Reading substitutions in a nanobody against a lipocalin-family domain

The target is a lipocalin/cytosolic fatty-acid binding domain-containing protein from Cucujiformia.

Target sequence: MVLIEGKYAHQKSENLDEYFKANGVPYIPRKMMCSTNPTVEISKSGDKWTITTTTMFRTVAYTFKLGEGYEEHMPGTVLKSTTTLEGDKLITVCVAPNGSETVRTYSFSDEGMILTYKHKESQQEAIRHFKRL

Starting nanobody, numbered sequentially along the chain: EVQLVESGGGLVQAGGFLRLSCELRGSTLSNKIIAWFRQAPGKEREFVAGMRWDGSSTEFVKGRFTISRDNAKSTVYLQMSSLKPEDTAIYFCARVEARKDSPFYLFRFYWGRGTQVTVSS

Predicted complex (target, then binder):
């Protein structure tokens, strides 16, 4: 099994602007986020996982148990999220109150981690490539 | 009252260099994120570069524009190199405040008045 816990540094991305646009992110924040080079830290304590994403603008962390719903808080909305482990992948499904769905897939390998984003309604996808630190 | 004052704009030929300055009057750079944006006529204001209080930075126009700071002067700089006509715009500095519980789209901006950069071919 590939090691999942650790720190990952952003290398490159693909199609982020169109993905964020499909998700309704306003123009200025969208361009700011597309220019960031996040660090992702994944850790586990007992049966709880924590994924921490740090950019120059902010740090966001979520702690969860696999298969159990948790909330991702946004201004004006709360997403219901569930993360599962399937082989060497962590898969997070997020559902908004209006039923729209997005999926984040963290795929781990000896080379690092690939984070794939999919907005189900629009079928827009984006990718961030990370190396393990 | 904290004011952001841009300077260093002007007319320059393609391939040239400019250094823009953003001075915070009435405050220091401590605990602040300062960013450069630009707006060409008829276009939306776009992000150029940002600098955190701890020295971390990001640049949208990588390889040509570099952001830096001088804490003693409460000033953030945008070093612009290899300028192109498409870089022609009003350049604004802003203090950027990330709103809590918003990972990517709820920010408060405190804008300067802008400085014109014109790049002739």
């Amino acid at each position: 099994m590939v090691l999942i816990e650790g720190k990952y540094a952003h290398q490159k991305s693909e199609n982020l602007d169109e993905y964020f646009k499909a998700n309704g992110v306003p123009y200025i924040p969208r361009k700011m986020m597309c220019s960031t080079n996040p660090t992702v830290e994944i850790s586990k304590s007992g049966d709880k996982w924590t994924i921490t994403t740090t950019t120059m603008f902010r740090t966001v962390a979520y702690t969860f148990k696999l298969g159990e719903g948790y909330e991702e808080h946004m201004p004006g909305t709360v997403l219901k999220s569930t993360t599962t482990l399937e082989g060497d992948k962590l898969i997070t499904v997020c559902v908004a109150p209006n039923g729209s769905e997005t999926v984040r897939t963290y795929s781990f390998s000896d080379e690092g981690m690939i984070l794939t984003y999919k907005h189900k309604e629009s079928q827009q996808e984006a990718i961030r490539h990370f190396k393990r630190l | 009252e904290v004011q952001l004052v841009e300077s260093g704009g002007g007319l320059v030929q393609a391939g040239g260099f400019l250094r823009l300055s953003c001075e915070l009057r009435g405050s220091t750079l401590s605990n602040k994120i300062i960013a450069w944006f630009r707006q060409a006529p008829g276009k939306e204001r776009e992000f150029v570069a940002g600098m955190r209080w701890d020295g971390s930075s990001t640049e949208f126009v990588k390889g040509r524009f570099t952001i830096s700071r001088d804490n003693a002067k409460s000033t953030v700089y945008l070093q612009m190199s290899s300028l192109k006509p498409e870089d022609t715009a009003i350049y604004f500095c802003a203090r950027v405040e990330a709103r809590k519980d918003s990972p990517f789209y709820l920010f408060r901006f405190y804008w300067g008045r802008g400085t014109q950069v014109t790049v002739s071919s």

Nothing here is measured in an experiment: structures and binding effects alike are computational predictions.

1. What follows from P to G at position 103 and Y to F at position 105, in the binder's CDR3? P103 grazes target M33, and Y105 rests on target P26. Prediction: affinity rises sharply, making this the incumbent. The G103 backbone hydrogen-bonds to target R58, F105 settles among target F20, V25, P29, M33, M74 and P75, and binder F104 gains target T53, V60 and Y62. Glycine probably frees the loop while a ring without a hydroxyl suits the greasy pocket, though their shares cannot be separated.

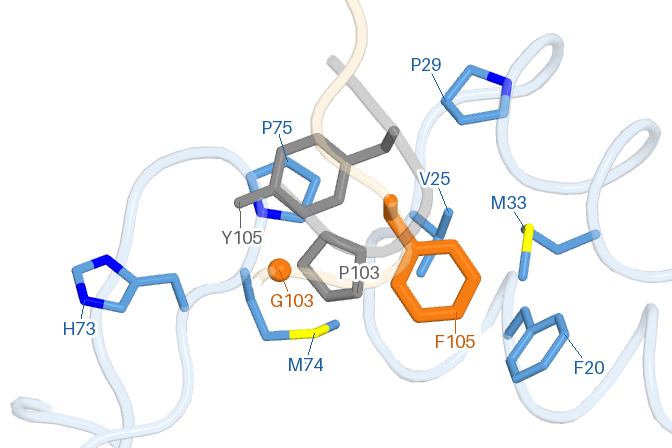
Y to F at position 105 and P to G at position 103, old side chains gray and new ones orange, with target residues including F20, V25, M33 and M74 in blue. Here and below, any dashes link polar atoms that lie close in one sampled model; a bond that most other predictions lack is treated as absent in the text.

2. How about G to E at position 103 with F to V at position 107? G103 has its backbone bond to target R58, and F107 lies against target P29, M32, M33, F57 and R58. Prediction: affinity falls steeply. No reliable binding arrangement emerges. Valine may be too short to replace the ring, and glutamate may sit poorly in the loop.

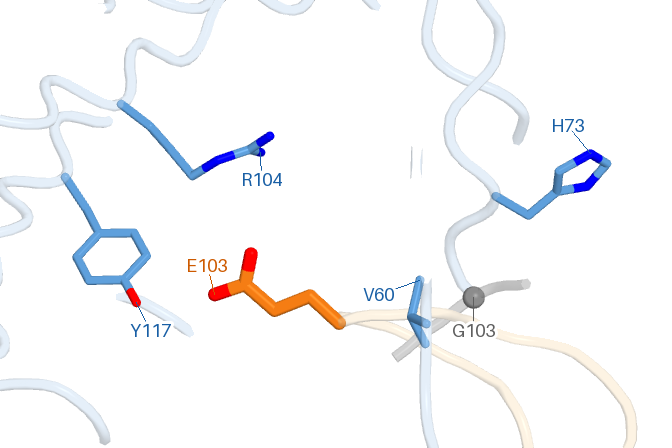
G to E at position 103, overlaid on the earlier pose, with target V60, H73, R104 and Y117.

3. What about T to I at position 58, in CDR2, with G to P at position 103? Binder T58 hydrogen-bonds to the backbone of target S35 and touches target M56; G103 bonds to target R58. Prediction: a large fall in affinity. The binder shifts, I58 finds no lasting partner, and P103 merely brushes target P75. Losing the threonine hydroxyl and stiffening CDR3 could both contribute.

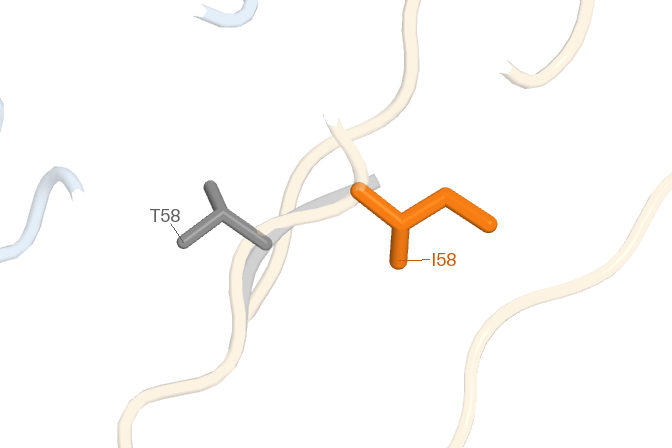
T to I at position 58, with the old binder overlaid on the new pose and no target residue near enough to draw.

4. What happens with R to E at position 52 and G to S at position 103? R52, in CDR2, leans on target M56 and hydrogen-bonds to its backbone, while G103 bonds to target R58. Prediction: affinity falls a long way, and the complex cannot be placed with confidence. Glutamate cannot donate a hydrogen bond as arginine does, a plausible cause, although serine may share the blame.

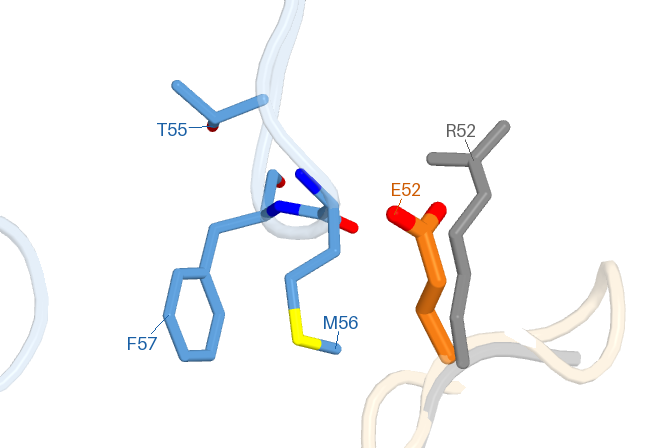
R to E at position 52, overlaid on the earlier pose, with target T55, M56 and F57.

5. Where do R to S at position 99 and F to L at position 107 lead? In CDR3, the R99 backbone bonds to target R58, and F107 spans the target's helix at M32 and loop at F57. Prediction: to a severe fall in affinity, with no dependable pose. Leucine keeps the greasiness but lacks the broad, flat face this patch may need. Serine's part is unresolved.

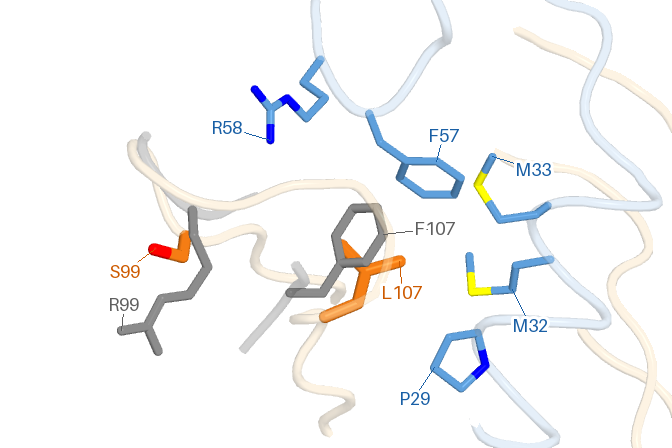
F to L at position 107 and R to S at position 99, with target P29, M32, M33, F57 and R58.

6. What do S to T at position 57 and F to Y at position 104 do? Binder S57, in CDR2, skims target M56, and F104 contacts target M33, T53, V60 and Y62. Prediction: affinity is essentially unchanged, and the incumbent stays. T57 remains peripheral, while Y104 trades target Y62 for T55. This partly polar strand surface seems able to accommodate a hydroxyl.

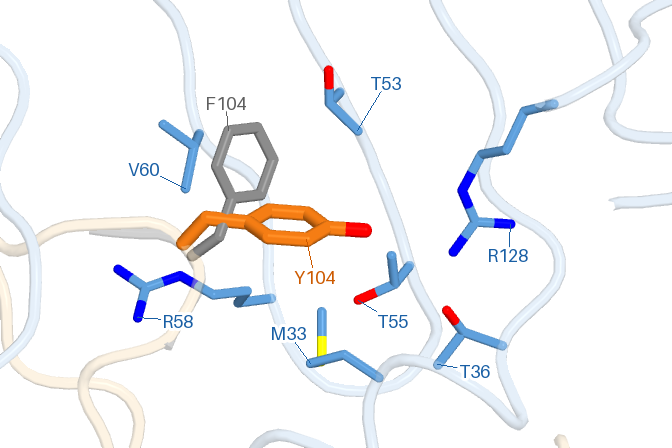
F to Y at position 104, with target residues including M33, T53, T55 and V60.

7. What comes of G to P at position 103 with F to W at position 105? G103 bonds to target R58, and F105 occupies the pocket lined by target F20, V25 and M74. Prediction: affinity falls. P103 keeps a backbone bond and touches target H73, but W105 gives up F20 and M74 while gaining target P26. Binder F104 also loses target T53 and Y62. Tryptophan may be too large to seat as phenylalanine does, though proline could also reshape the loop.

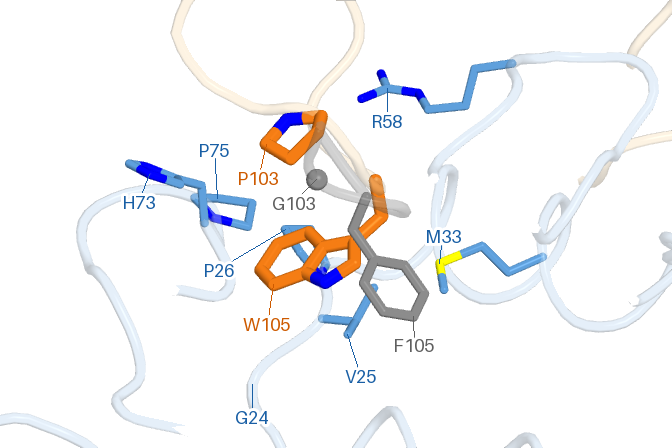
F to W at position 105 and G to P at position 103, with target residues including V25, P26, M33 and P75.

8. How does the binder fare with G to F at position 50 and G to R at position 103? G50, in CDR2, is only just in reach of target M56; G103 bonds to target R58. Prediction: affinity falls heavily. The resulting pose is too uncertain to read. Both substitutions put bulk where there was no side chain, so crowding is a reasonable guess.

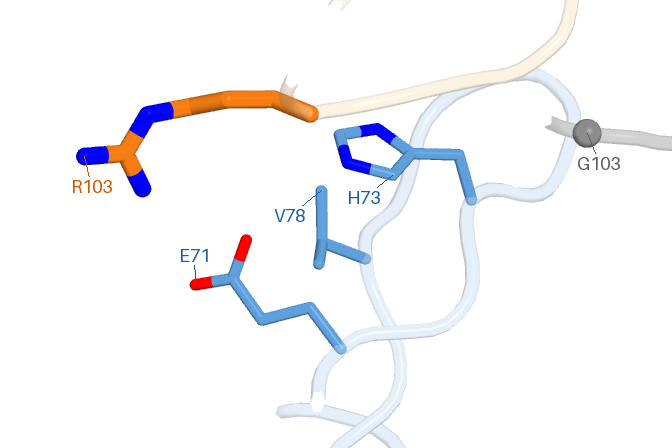
G to R at position 103, overlaid on the earlier pose, with target E71, H73 and V78.

9. And G to I at position 50 with R to L at position 99? G50 grazes target M56, and the R99 backbone bonds to target R58. Prediction: the fall in affinity is large. I50 reaches target M56 and F57, and L99 keeps the backbone bond. However, binder R45, F47 and A98 lose target I28, F57 and R58, respectively. Isoleucine may displace its neighbours, or the arginine side chain may matter in ways the contacts do not show.

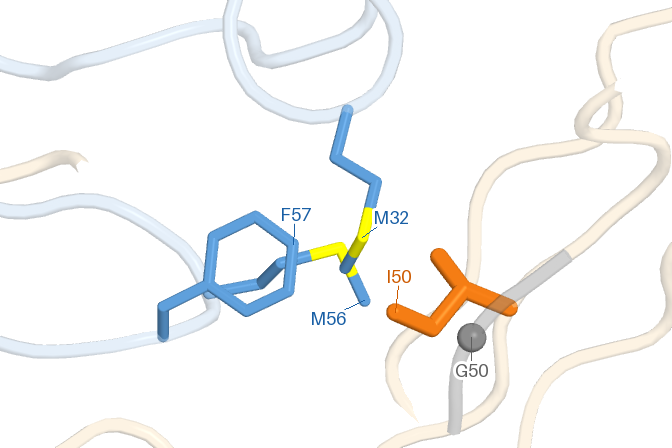
G to I at position 50, with target M32, M56 and F57.

10. What results from G to Q at position 50 and S to Y at position 102? G50 lies at the edge of target M56, and the S102 backbone, in CDR3, bonds to target Y62. Prediction: affinity falls drastically, leaving no trustworthy pose. Either position may lack room for a larger residue, polar or not.

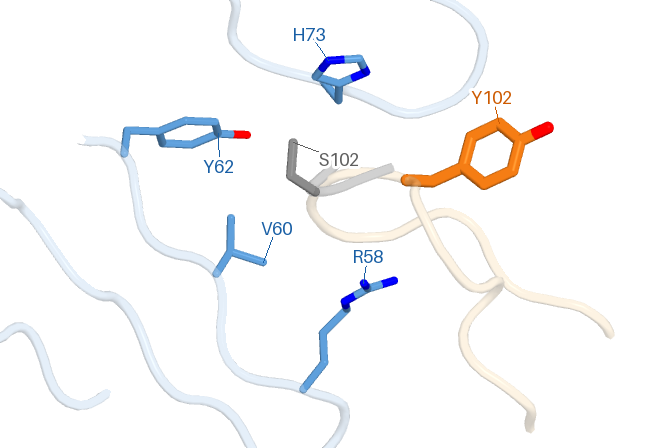
S to Y at position 102, with target R58, V60, Y62 and H73.

11. What of G to V at position 50 and F to M at position 107? G50 brushes target M56, while F107 covers target P29, M32, M33, F57 and R58. Prediction: a steep fall in affinity. V50 meets M56, but M107 holds only M32 and F57. Binder G103 loses its bond, and F104 leaves target V60 and Y62. A flexible methionine may brace CDR3 less well than a ring, and valine may add crowding.

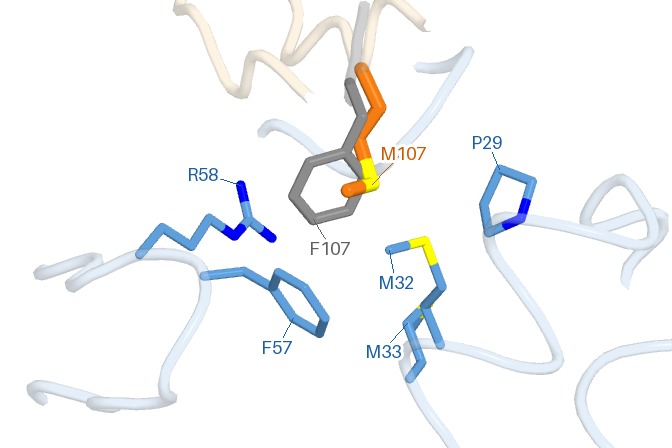
F to M at position 107, with target P29, M32, M33, F57 and R58.

12. What is the effect of S to G at position 102 and L to D at position 106, both in CDR3? S102 bonds to target Y62; L106 touches target H73, M74 and P75, and its backbone bonds to target R58. Prediction: affinity rises, and this becomes the incumbent. G102 now makes a backbone bond to R58, and D106 keeps that bond while shedding leucine's packing. Binder F104 trades target Y62 for T55, F105 gains target R30, and F109 gains target P29. Added flexibility may help the loop wrap around R58. Aspartate may suit that positive neighbour too, though no salt bridge appears.

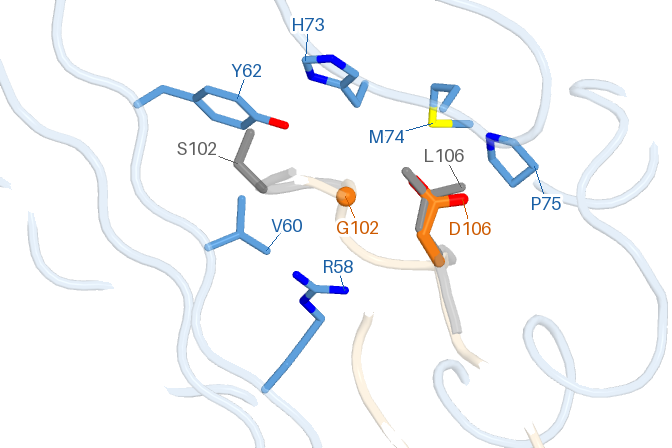
L to D at position 106 and S to G at position 102, with target residues including R58, Y62, H73 and M74.

13. What happens on making R to S at position 99 and F to P at position 107? R99 bonds to target R58, and F107 now rests on target M32, M33, F57 and R58. Prediction: affinity falls sharply. The binder moves, S99 has no stable contact, and P107 holds only target P29. Removing the ring while constraining the backbone probably unseats CDR3, perhaps helped by the serine.

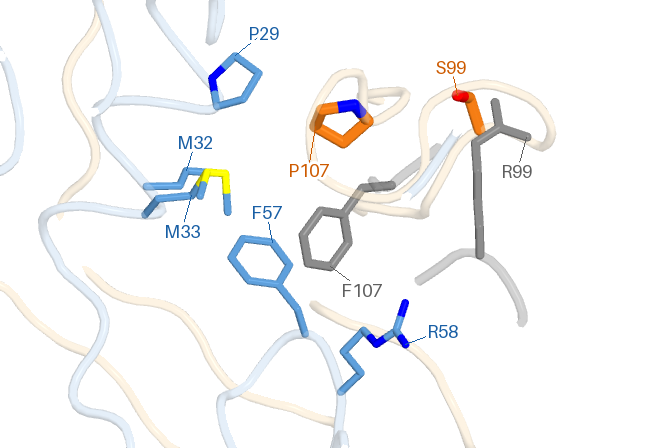
F to P at position 107 and R to S at position 99, with target P29, M32, M33, F57 and R58.

14. How do G to N at position 103 and F to W at position 104 play out? G103 bonds to target R58, and F104 sits on target M33, T53 and T55. Prediction: affinity falls. N103 retains the bond and adds target H73, M74 and P75, while W104 exchanges T55 for R58 and V60. Elsewhere, binder R45, V96 and F105 lose target I28, M32 and R30, respectively, although other contacts form. The contacts give no clear explanation, but extra bulk may disturb the fit.

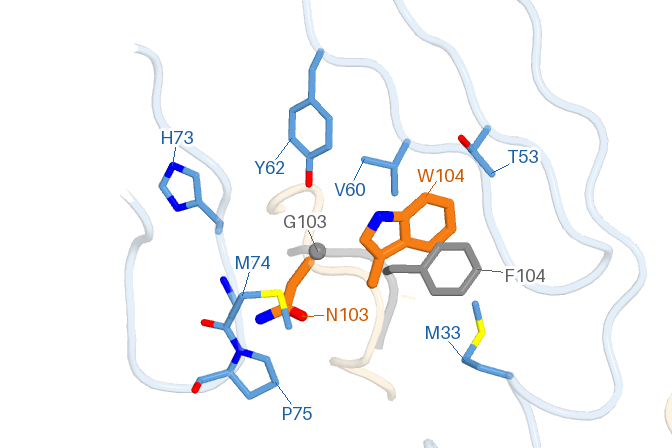
F to W at position 104 and G to N at position 103, with target residues including M33, T53, V60 and H73.

15. What about G to L at position 102 and G to Y at position 103? Both glycines bond to target R58 through their backbones. Prediction: affinity suffers a large fall. L102 loses its bond and only skims the target strands. Y103 keeps its own, lies against target H73, M74 and P75, and bonds to the M74 backbone, but binder F104 loses target T55, and F105 loses target P29 and R30. The new side chains seem to gain their foothold at the expense of the neighbouring rings.

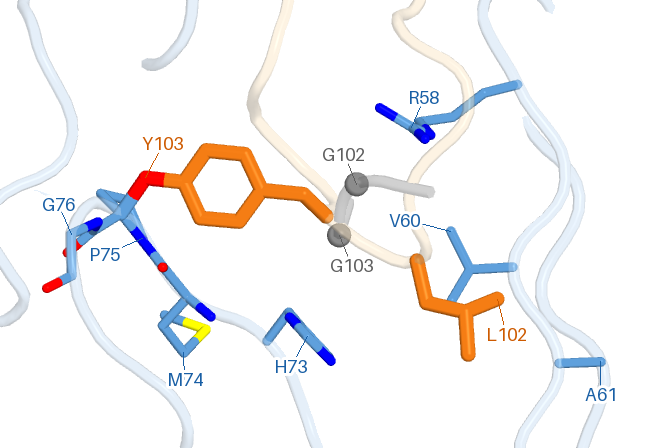
G to Y at position 103 and G to L at position 102, with target residues including R58, V60, H73 and M74.

16. Where do A to M at position 98 and F to W at position 105 leave the binder? A98, in CDR3, touches target R58, and F105 fills the pocket around target F20, V25 and M74. Prediction: affinity falls greatly. M98 adds target F57, but W105 retains only target P75, and G102 loses its bond to R58. As in step 7, tryptophan appears to fit the pocket poorly, though methionine may also push the loop aside.

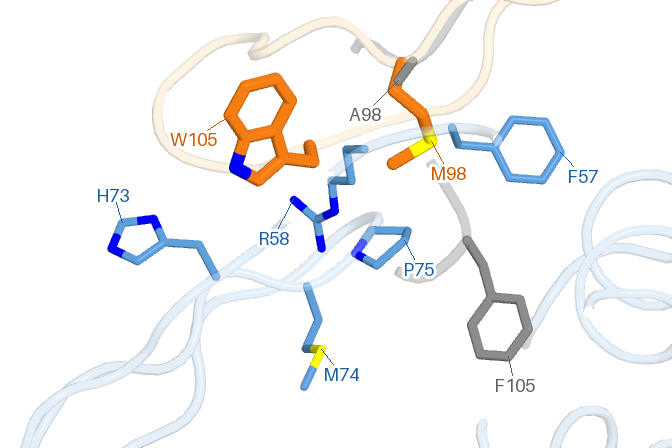
F to W at position 105 and A to M at position 98, with the old binder overlaid on the new pose, beside target F57, R58, H73, M74 and P75.

The best design comes from step 12 and carries S to G at position 102, P to G at position 103, Y to F at position 105 and L to D at position 106. Its predicted affinity is far above that of the start, and its interface is modelled with confidence.

Final sequence: EVQLVESGGGLVQAGGFLRLSCELRGSTLSNKIIAWFRQAPGKEREFVAGMRWDGSSTEFVKGRFTISRDNAKSTVYLQMSSLKPEDTAIYFCARVEARKDGGFFDFRFYWGRGTQVTVSS

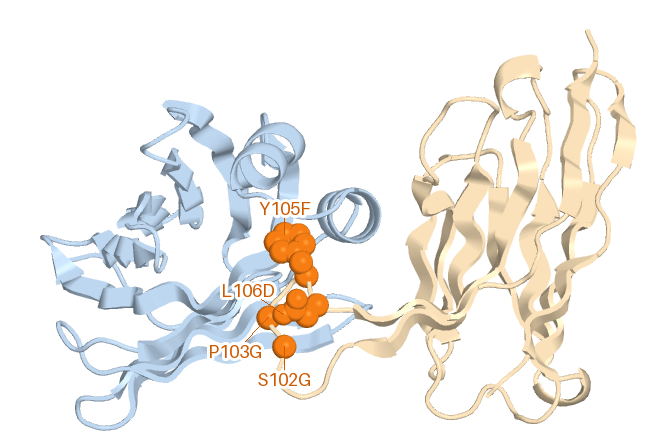
The whole final complex, target pale blue and binder pale orange, with side chains that differ from the start as orange spheres.

What does this target want from a binder? The predictions favor a flexible CDR3 that presents its backbone to target R58 at positions 99, 102, 103 and 106, with glycines at 102 and 103 and aspartate accepted at 106. They favor aromatic rings alongside: phenylalanine or tyrosine at 104 against the target's strands, phenylalanine at 105 in the hydrophobic pocket, and phenylalanine at 107 between target M32 and F57. Binder R52 and T58 hold the target's M56 loop, while F37, R45, F47, F109 and W111 cover the helical face around target I28 and M32.

Because substitutions come in pairs, the warnings apply to combinations. The predictions disfavor designs that add a side chain at 50 or 103, put bulk at 98 or 102, place tryptophan at 104 or 105, remove the ring at 107, or replace binder R52, T58 or R99. Added contacts appear to help only when the loop and its rings stay seated.